# A two-helix minibinder against a Shewanella TraR/DksA regulator

## How the starting design sits

We start with a 71-residue minibinder that lays two helices against its target, a TraR/DksA family transcriptional regulator from Shewanella.

Target sequence: MSTTHIRHELSELEANLRKEIGALPPFLEAIGEHYASLSLAELIDKLAQTPLADHPLFCQLNKLDAAFCQLDLGLYGLCSDCEAEIETERLSQDPTEQRCASCAEHYQHEHRHELRLTH

Starting binder sequence: NKEIYRQLRVEVRQFEYNQIRPKWEDFVVKFKAAEGGEQKKAWKEFRKAVKEIWRIKDPFFDAIDKLEAAQ

This is the structural model for those sequences.
Amino acid sequence: MSTTHIRHELSELEANLRKEIGALPPFLEAIGEHYASLSLAELIDKLAQTPLADHPLFCQLNKLDAAFCQLDLGLYGLCSDCEAEIETERLSQDPTEQRCASCAEHYQHEHRHELRLTH
Amino acid sequence: NKEIYRQLRVEVRQFEYNQIRPKWEDFVVKFKAAEGGEQKKAWKEFRKAVKEIWRIKDPFFDAIDKLEAAQ
Repeated sequence: MSTTHIRHELSELEANLRKEIGALPPFLEAIGEHYASLSLAELIDKLAQTPLADHPLFCQLNKLDAAFCQLDLGLYGLCSDCEAEIETERLSQDPTEQRCASCAEHYQHEHRHELRLTH
Repeated sequence: NKEIYRQLRVEVRQFEYNQIRPKWEDFVVKFKAAEGGEQKKAWKEFRKAVKEIWRIKDPFFDAIDKLEAAQ
């Protein structure tokens, strides 16, 4: 997948995530109405200071920011845990994926994966 | 009292973020200043630091989950 295609997918995801988090009543109370002008990093920093730091969308925003940075650094698609290449299918399902299938399974077995964000 | 467990989780997430963010910023500076193998070394050192932070924070989530389930 080309860098341009990957960057396009990440930008579409950013727009969707901003729309989703902007619809949360606690978000409006914490950030106010003029959040659209914030950079992704600024938005994440502000959310980190609020109770939304445990919200699943906050985790997704952090993964998105990491993916943008990894793309810029030439590290996109490497597993965080074992440094192997993340499977193409996993990245097509989630362009911000941080773990290969083996490491994702291990983390889920340990009960310390992002899927527990509903707690 | 479910609200107390939610608040504890928020605090653990805030701790995690506040520990990782400076490590990331330090990594980016080192990575941009380095070439070739030194870049890969900087990346590996960053991931090792993040894994250590996860090792510290994960038991807190486990403890909170167990306490909430015991209610």

On binder helix 1, V10 and R13 meet target P51, A53 and D54, while Y17 lies against target I44, A48 and F58. Farther along, binder W24, F27 and F31 cover target C69, L73 and L75. Helix 2 brings W43, K44 and R47 to the target loop around S80 and E83.

Every structure and outcome here is a computed prediction, untested in the laboratory. We compare each candidate with the reference, the best design so far. Mutations always refer to binder residues.

## Helix 1 and the charged contacts

Our first candidate combines V10→M, Y17→I and R21→F. The valine rests on target P51, the tyrosine hydrogen-bonds to target D45 from its nonpolar patch, and the arginine forms a salt bridge with target D65. We expect a much weaker binder. No reliable pose emerges, perhaps because neither isoleucine nor phenylalanine can supply those polar bonds.

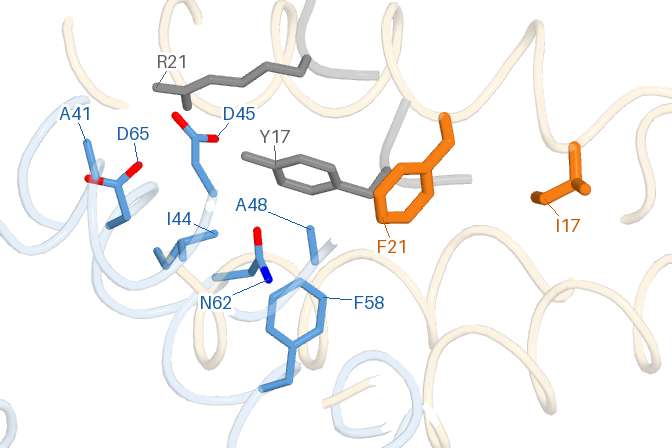
Y17→I and R21→F overlaid on the earlier pose near target D45, F58 and D65, with old side chains gray, new ones orange and target residues blue. Each close-up shows one of several predicted models, with close polar atoms joined by dashes; the description keeps to bonds found in a majority of the models.

Next come R13→M, F27→R and K44→M. R13 and K44 pair with target D54 and E83, and F27 touches target L73. The set is predicted to be very harmful, leaving the binder's placement uncertain. Removing two salt bridges and putting a charge beside a leucine could each contribute.

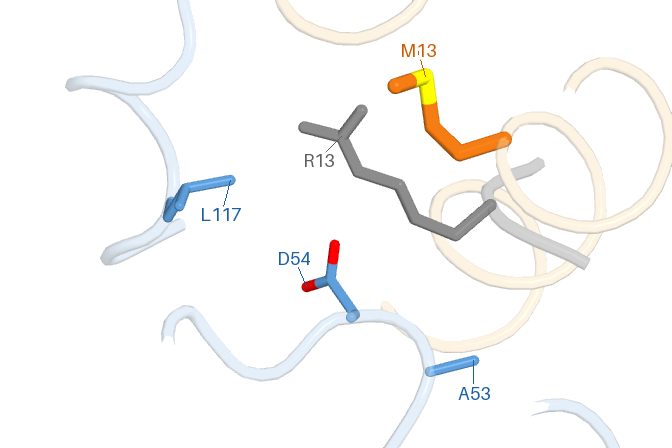
R13→M overlaid on the earlier pose, beside target A53 and D54.

Now take R21→N, R47→Y and D65→S. R21 pairs with target D65, R47 hydrogen-bonds to the backbone of target S80, and the binder's own D65 has no lasting partner. This candidate is expected to be a far weaker binder, with no dependable pose. Both replacements for arginine lack its charge, a plausible cause.

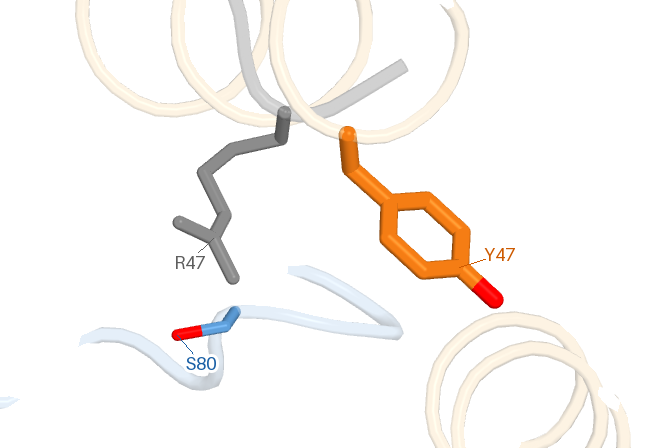
R47→Y overlaid on the earlier pose, beside target S80.

R9→L and E68→Q sit at the margins: R9 grazes target D54, and E68 makes no regular contact. The pair is predicted to be harmful, and the pose becomes unreliable. Such sparse contacts offer little explanation.

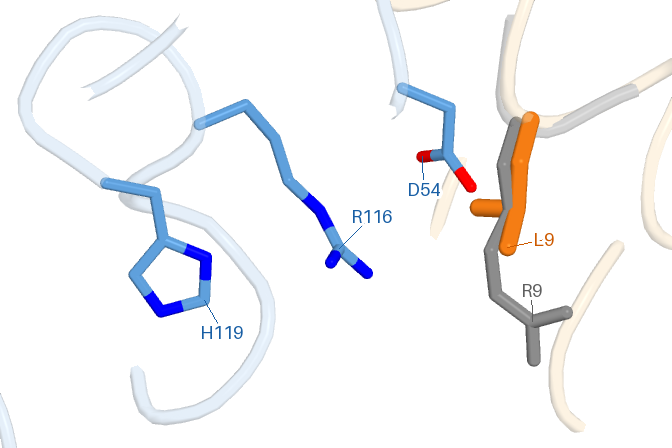
R9→L near target D54, R116 and H119.

## The target's C-terminal region and the patch around A48

D58→Y changes a helix 2 residue that only brushes target Y107. The result is expected to be a weaker binder. The new ring meets target E110 and H111, but the binder shifts, and its Y17 trades packing on target F58 for D45. A bulky ring may gain local contact at the expense of the fit elsewhere.

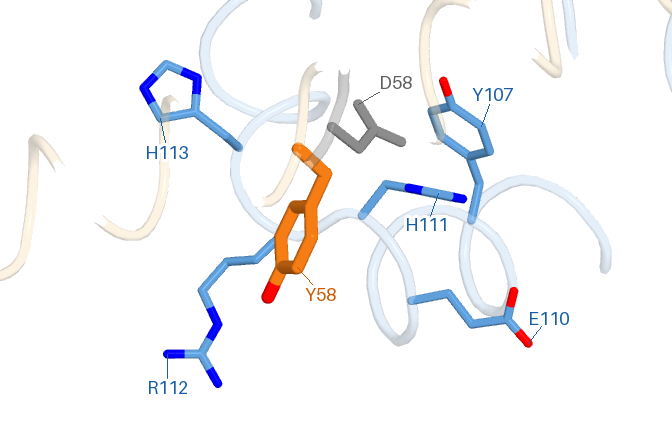
D58→Y among target Y107, E110 and H111.

Back on helix 1, we have Q14→W, Y17→V and R21→Y. Q14 hydrogen-bonds to the backbone of target A48 and T50, Y17 covers the neighboring patch, and R21 pairs with target D65. Together they are predicted to be severely harmful, and no convincing pose remains. Disturbing three adjacent polar contacts may be too much.

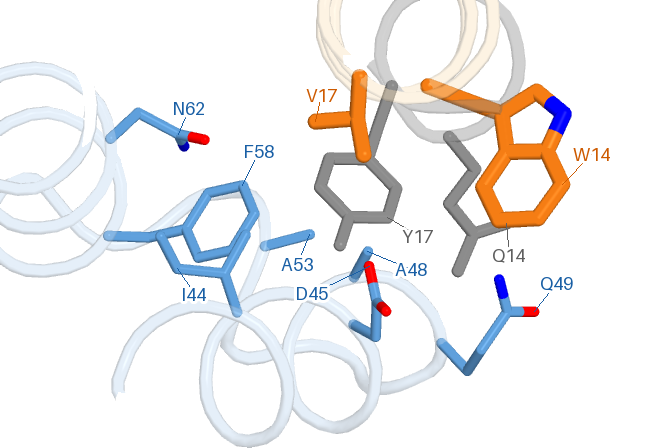
Y17→V and Q14→W near target I44, D45, A48 and F58.

N18→Y replaces an asparagine that just reaches target Q49. This candidate is expected to be a much stronger binder and becomes the reference. The tyrosine settles against target A48, the pose shifts, and binder R47 gains a salt bridge to target D81, though it also nears the positive target R99. The ring probably extends the nonpolar contact beside binder Y17.

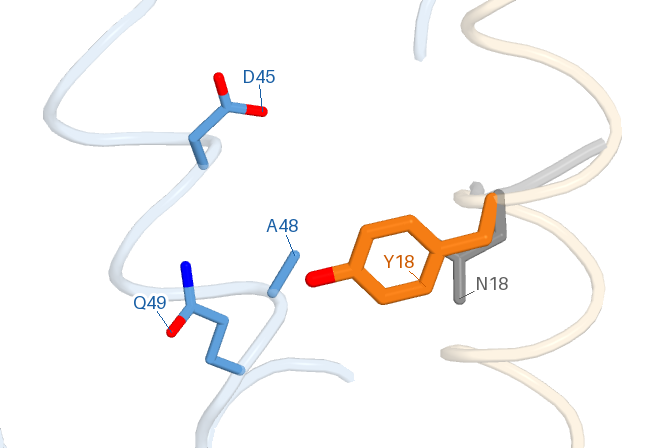
N18→Y beside target D45, A48 and Q49.

With Y18 in place, F27→W enlarges a ring that lies against target L73 and L75. The mutation is predicted to be very harmful, with no trustworthy pose. Tryptophan may be too large for the space by these leucines.

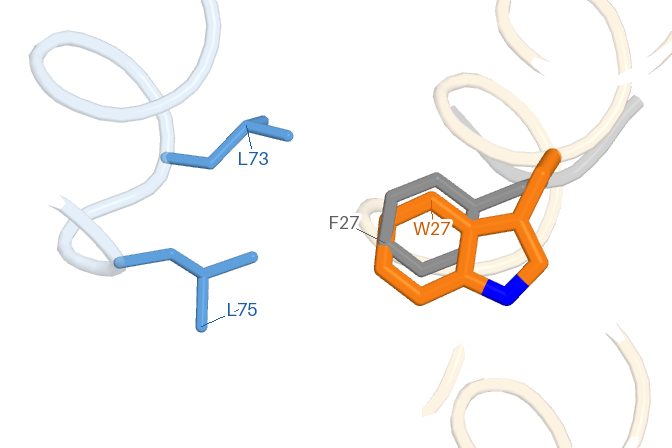
F27→W overlaid on the earlier pose, beside target L73 and L75.

E16→Q removes the charge from a residue with no consistent target contact. We expect a far weaker binder. The glutamine grazes target L115, and binder K44 gains packing on target E83, neither of which explains the decline. The glutamate might matter for the binder's own helix or its overall charge.

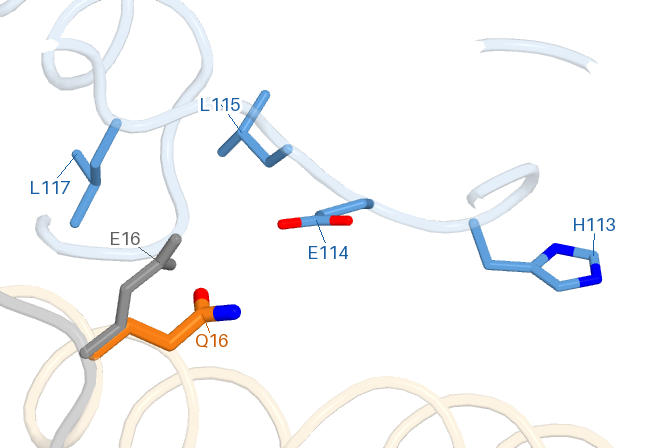
E16→Q near target H113, E114 and L115.

E16→D shortens that same side chain, while Y17→F removes the hydroxyl from the residue that bonds to target D45. The combination is predicted to be strongly harmful, and the pose is uncertain. The missing hydrogen bond is one suspect, and aspartate's poorer fit in helices is another.

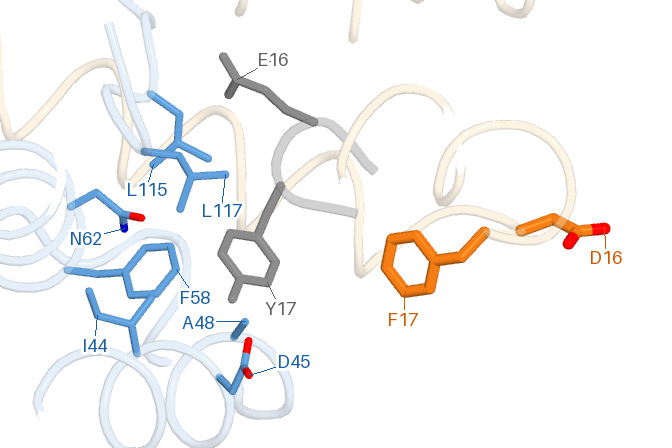
Y17→F and E16→D overlaid on the earlier pose, near target D45, F58 and L115.

Another candidate joins E16→N to F61→H, whose phenylalanine leans on target H113. It is expected to be a much weaker binder and finds no reliable placement. Since changing E16 alone is already costly in the predictions, we cannot blame the histidine.

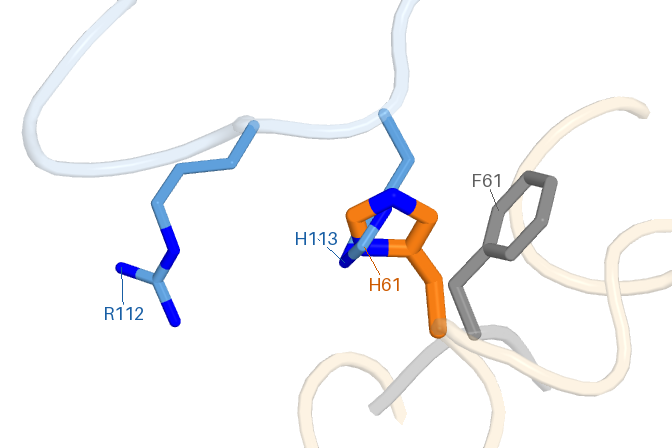
F61→H overlaid on the earlier pose, beside target R112 and H113.

Consider Q14→G, Y17→L and K57→T. Q14 bonds to the backbone of target A48, Y17 covers target I44, A48 and F58, and K57 skims target Y107 and E114. These mutations are predicted to be very harmful. The binder moves, putting L17 against target L117, T118 and H119, while G14 and T57 have no stable partners. Binder R6 and R9 pick up contacts around target P51 and D54 as V10 and R13 lose their packing there. Helix 1 appears to have lost what holds it in position.

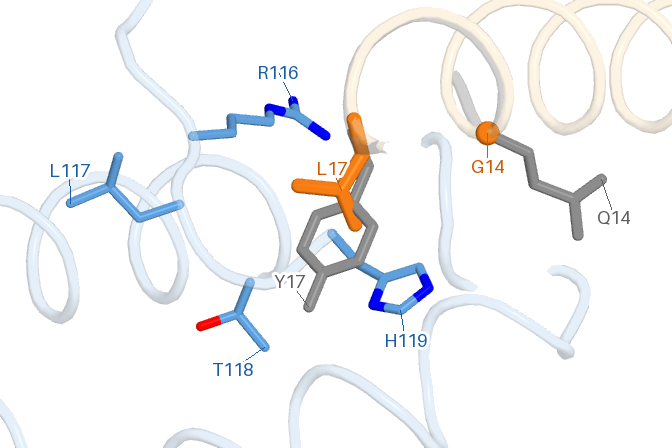
Y17→L and Q14→G near target L117, T118 and H119, with the old binder overlaid on the new pose.

## Helix 2 and the surface from C69 to E83

R6→K, W54→Y and F61→L each trim a side chain. R6 lightly touches target P51, W54 rests on target Y107, and F61 on target H113. This candidate is expected to be a stronger binder, so all three enter the reference. Y54 keeps the contact with Y107, K6 and L61 have no persistent partners in this model, and binder R47 loses both its bridge to target D81 and its closeness to target R99. Relief of that repulsion may help, but no single mutation can take the credit.

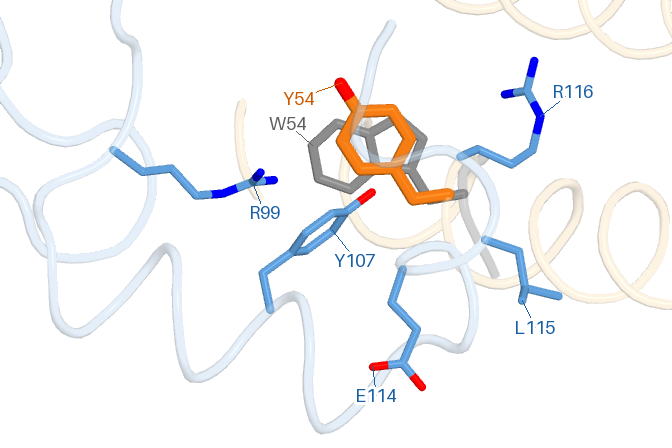
W54→Y near target R99 and Y107.

Next are K44→E and R47→K. K44 grazes target E83, whereas R47 forms a salt bridge with it and bonds to the backbone of target S80 and D81. The prediction is a far weaker binder without a credible pose. Glutamate probably repels this acidic loop, and lysine cannot spread hydrogen bonds as arginine's branched tip does.

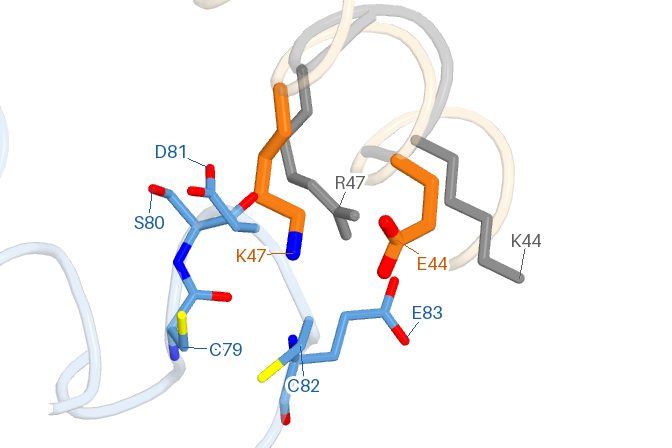
R47→K and K44→E overlaid on the earlier pose, beside target S80, D81 and E83.

W24→R replaces a ring lying on target C69, and P59→A replaces a helix 2 proline with no regular target contact. The pair is predicted to be helpful, and both are carried forward. R24 only brushes target A66 and C69, and A59 still has no partner. Binder Y17 gains packing on target D45 and W43 on target L78, while F27 leaves target L75 and Y54 leaves target Y107. Alanine may steady the helix, or a flexible arginine may let the surfaces settle; we cannot separate the two.

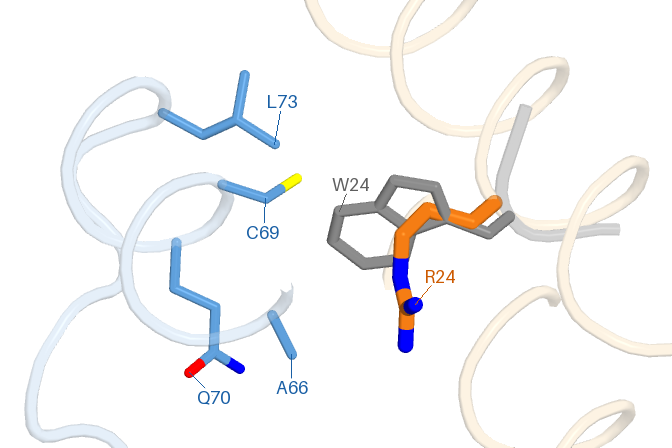
W24→R near target A66, C69 and L73.

Now we try F31→L, R55→I and L61→M. F31 spans target L73 and L75, R55 skims target H111, and L61 touches target H113 in the current reference. We expect a much weaker binder. L31 reaches only L73, I55 has no lasting contact, and M61 stays on H113. Binder K32 loses target L73, and W43 trades target L78 and E83 for Q70. Thinner coverage of the leucines may outweigh the gains, which include a bridge from binder R24 to target D65.

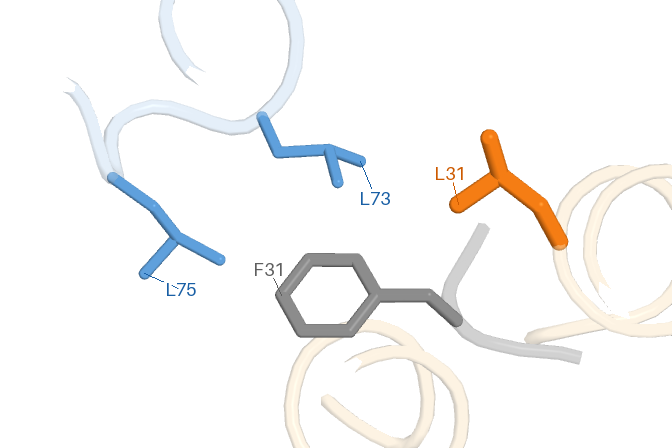
F31→L beside target L73 and L75.

K6→R and L61→F restore two starting residues. In the reference, K6 pairs with target D54 and L61 meets target H113. The reversal is predicted to be harmless but no improvement, so the reference stands. R6 grazes target P51, and F61 makes no consistent contact. Both positions seem tolerant, which hints that W54→Y mattered earlier, without proving it.

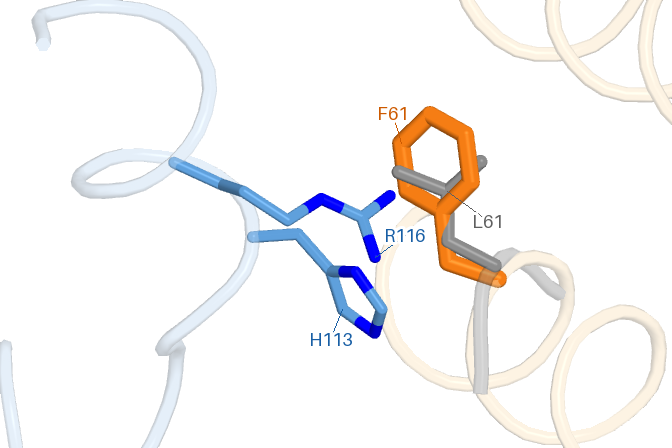
L61→F near target H113 and R116.

W43→L also comes with L61→F. The tryptophan covers target L75, L78 and E83, and the leucine touches target H113. Predicted binding is about the same, and we keep the reference. L43 only brushes L75 and E83, F61 holds H113, and binder R24 gains a bridge to target D65. Either the large ring is dispensable or that bridge compensates.

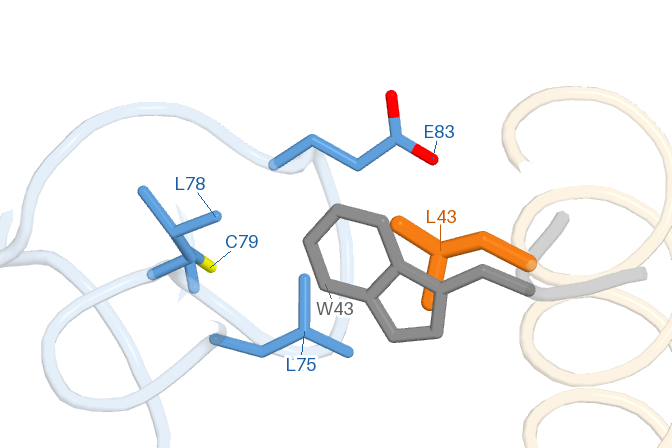
W43→L beside target L75, L78 and E83.

Y18→F takes the hydroxyl off the ring resting on target A48. It is predicted to be harmless, with no gain, and the tyrosine stays. Phenylalanine keeps the A48 contact, while binder Y17 adds target N62 and R24 pairs with target D65. This suggests that the ring supplies the benefit at position 18.

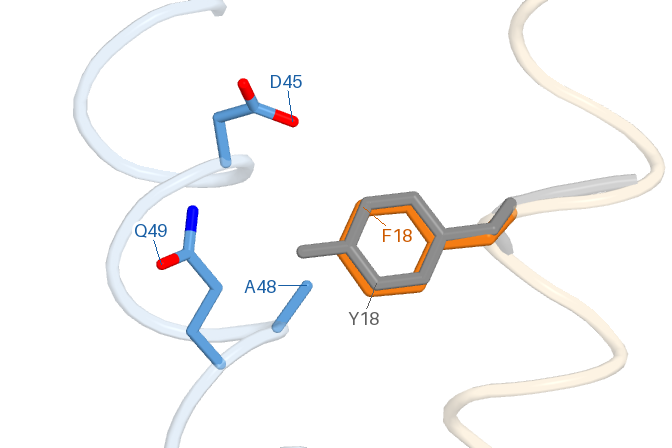
Y18→F beside target D45, A48 and Q49.

## The whole interface

The best design carries R6→K, N18→Y, W24→R, W54→Y, P59→A and F61→L. It is expected to be a much stronger binder than the start, and its interface is modelled with confidence.

Final binder sequence: NKEIYKQLRVEVRQFEYYQIRPKREDFVVKFKAAEGGEQKKAWKEFRKAVKEIYRIKDAFLDAIDKLEAAQ

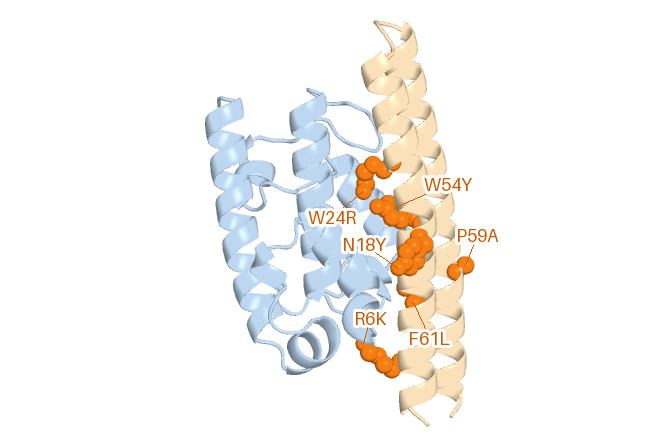
The final complex, with the target pale blue, the binder pale orange and side chains that differ from the start as orange spheres.

So what does this target want? The predictions most clearly favor an aromatic ring at binder position 18, either tyrosine or phenylalanine, against target A48. Beside it, they favor keeping Y17 on target I44, A48 and F58, with its hydrogen bond to D45, and Q14 bonded to the A48 backbone. Target L73 and L75 suit phenylalanines at binder positions 27 and 31.

The target's acidic residues appear to call for arginines: in the final model, binder R13 pairs with target D54, R21 with target D45, and R47 with target E83 while gripping the loop backbone. The evidence for these, as for Q14, Y17 and F31, comes from combined mutations. On helix 2, the small acidic D58 and D62 reach target Y107, H111, R112 and H113, while binder positions 6, 43 and 61 seem more forgiving.

Finally, the predictions argue against tryptophan at binder position 27, tyrosine at 58, and probably an added negative charge facing target E83. They also favor leaving binder E16 alone, even though it makes no steady contact with the target.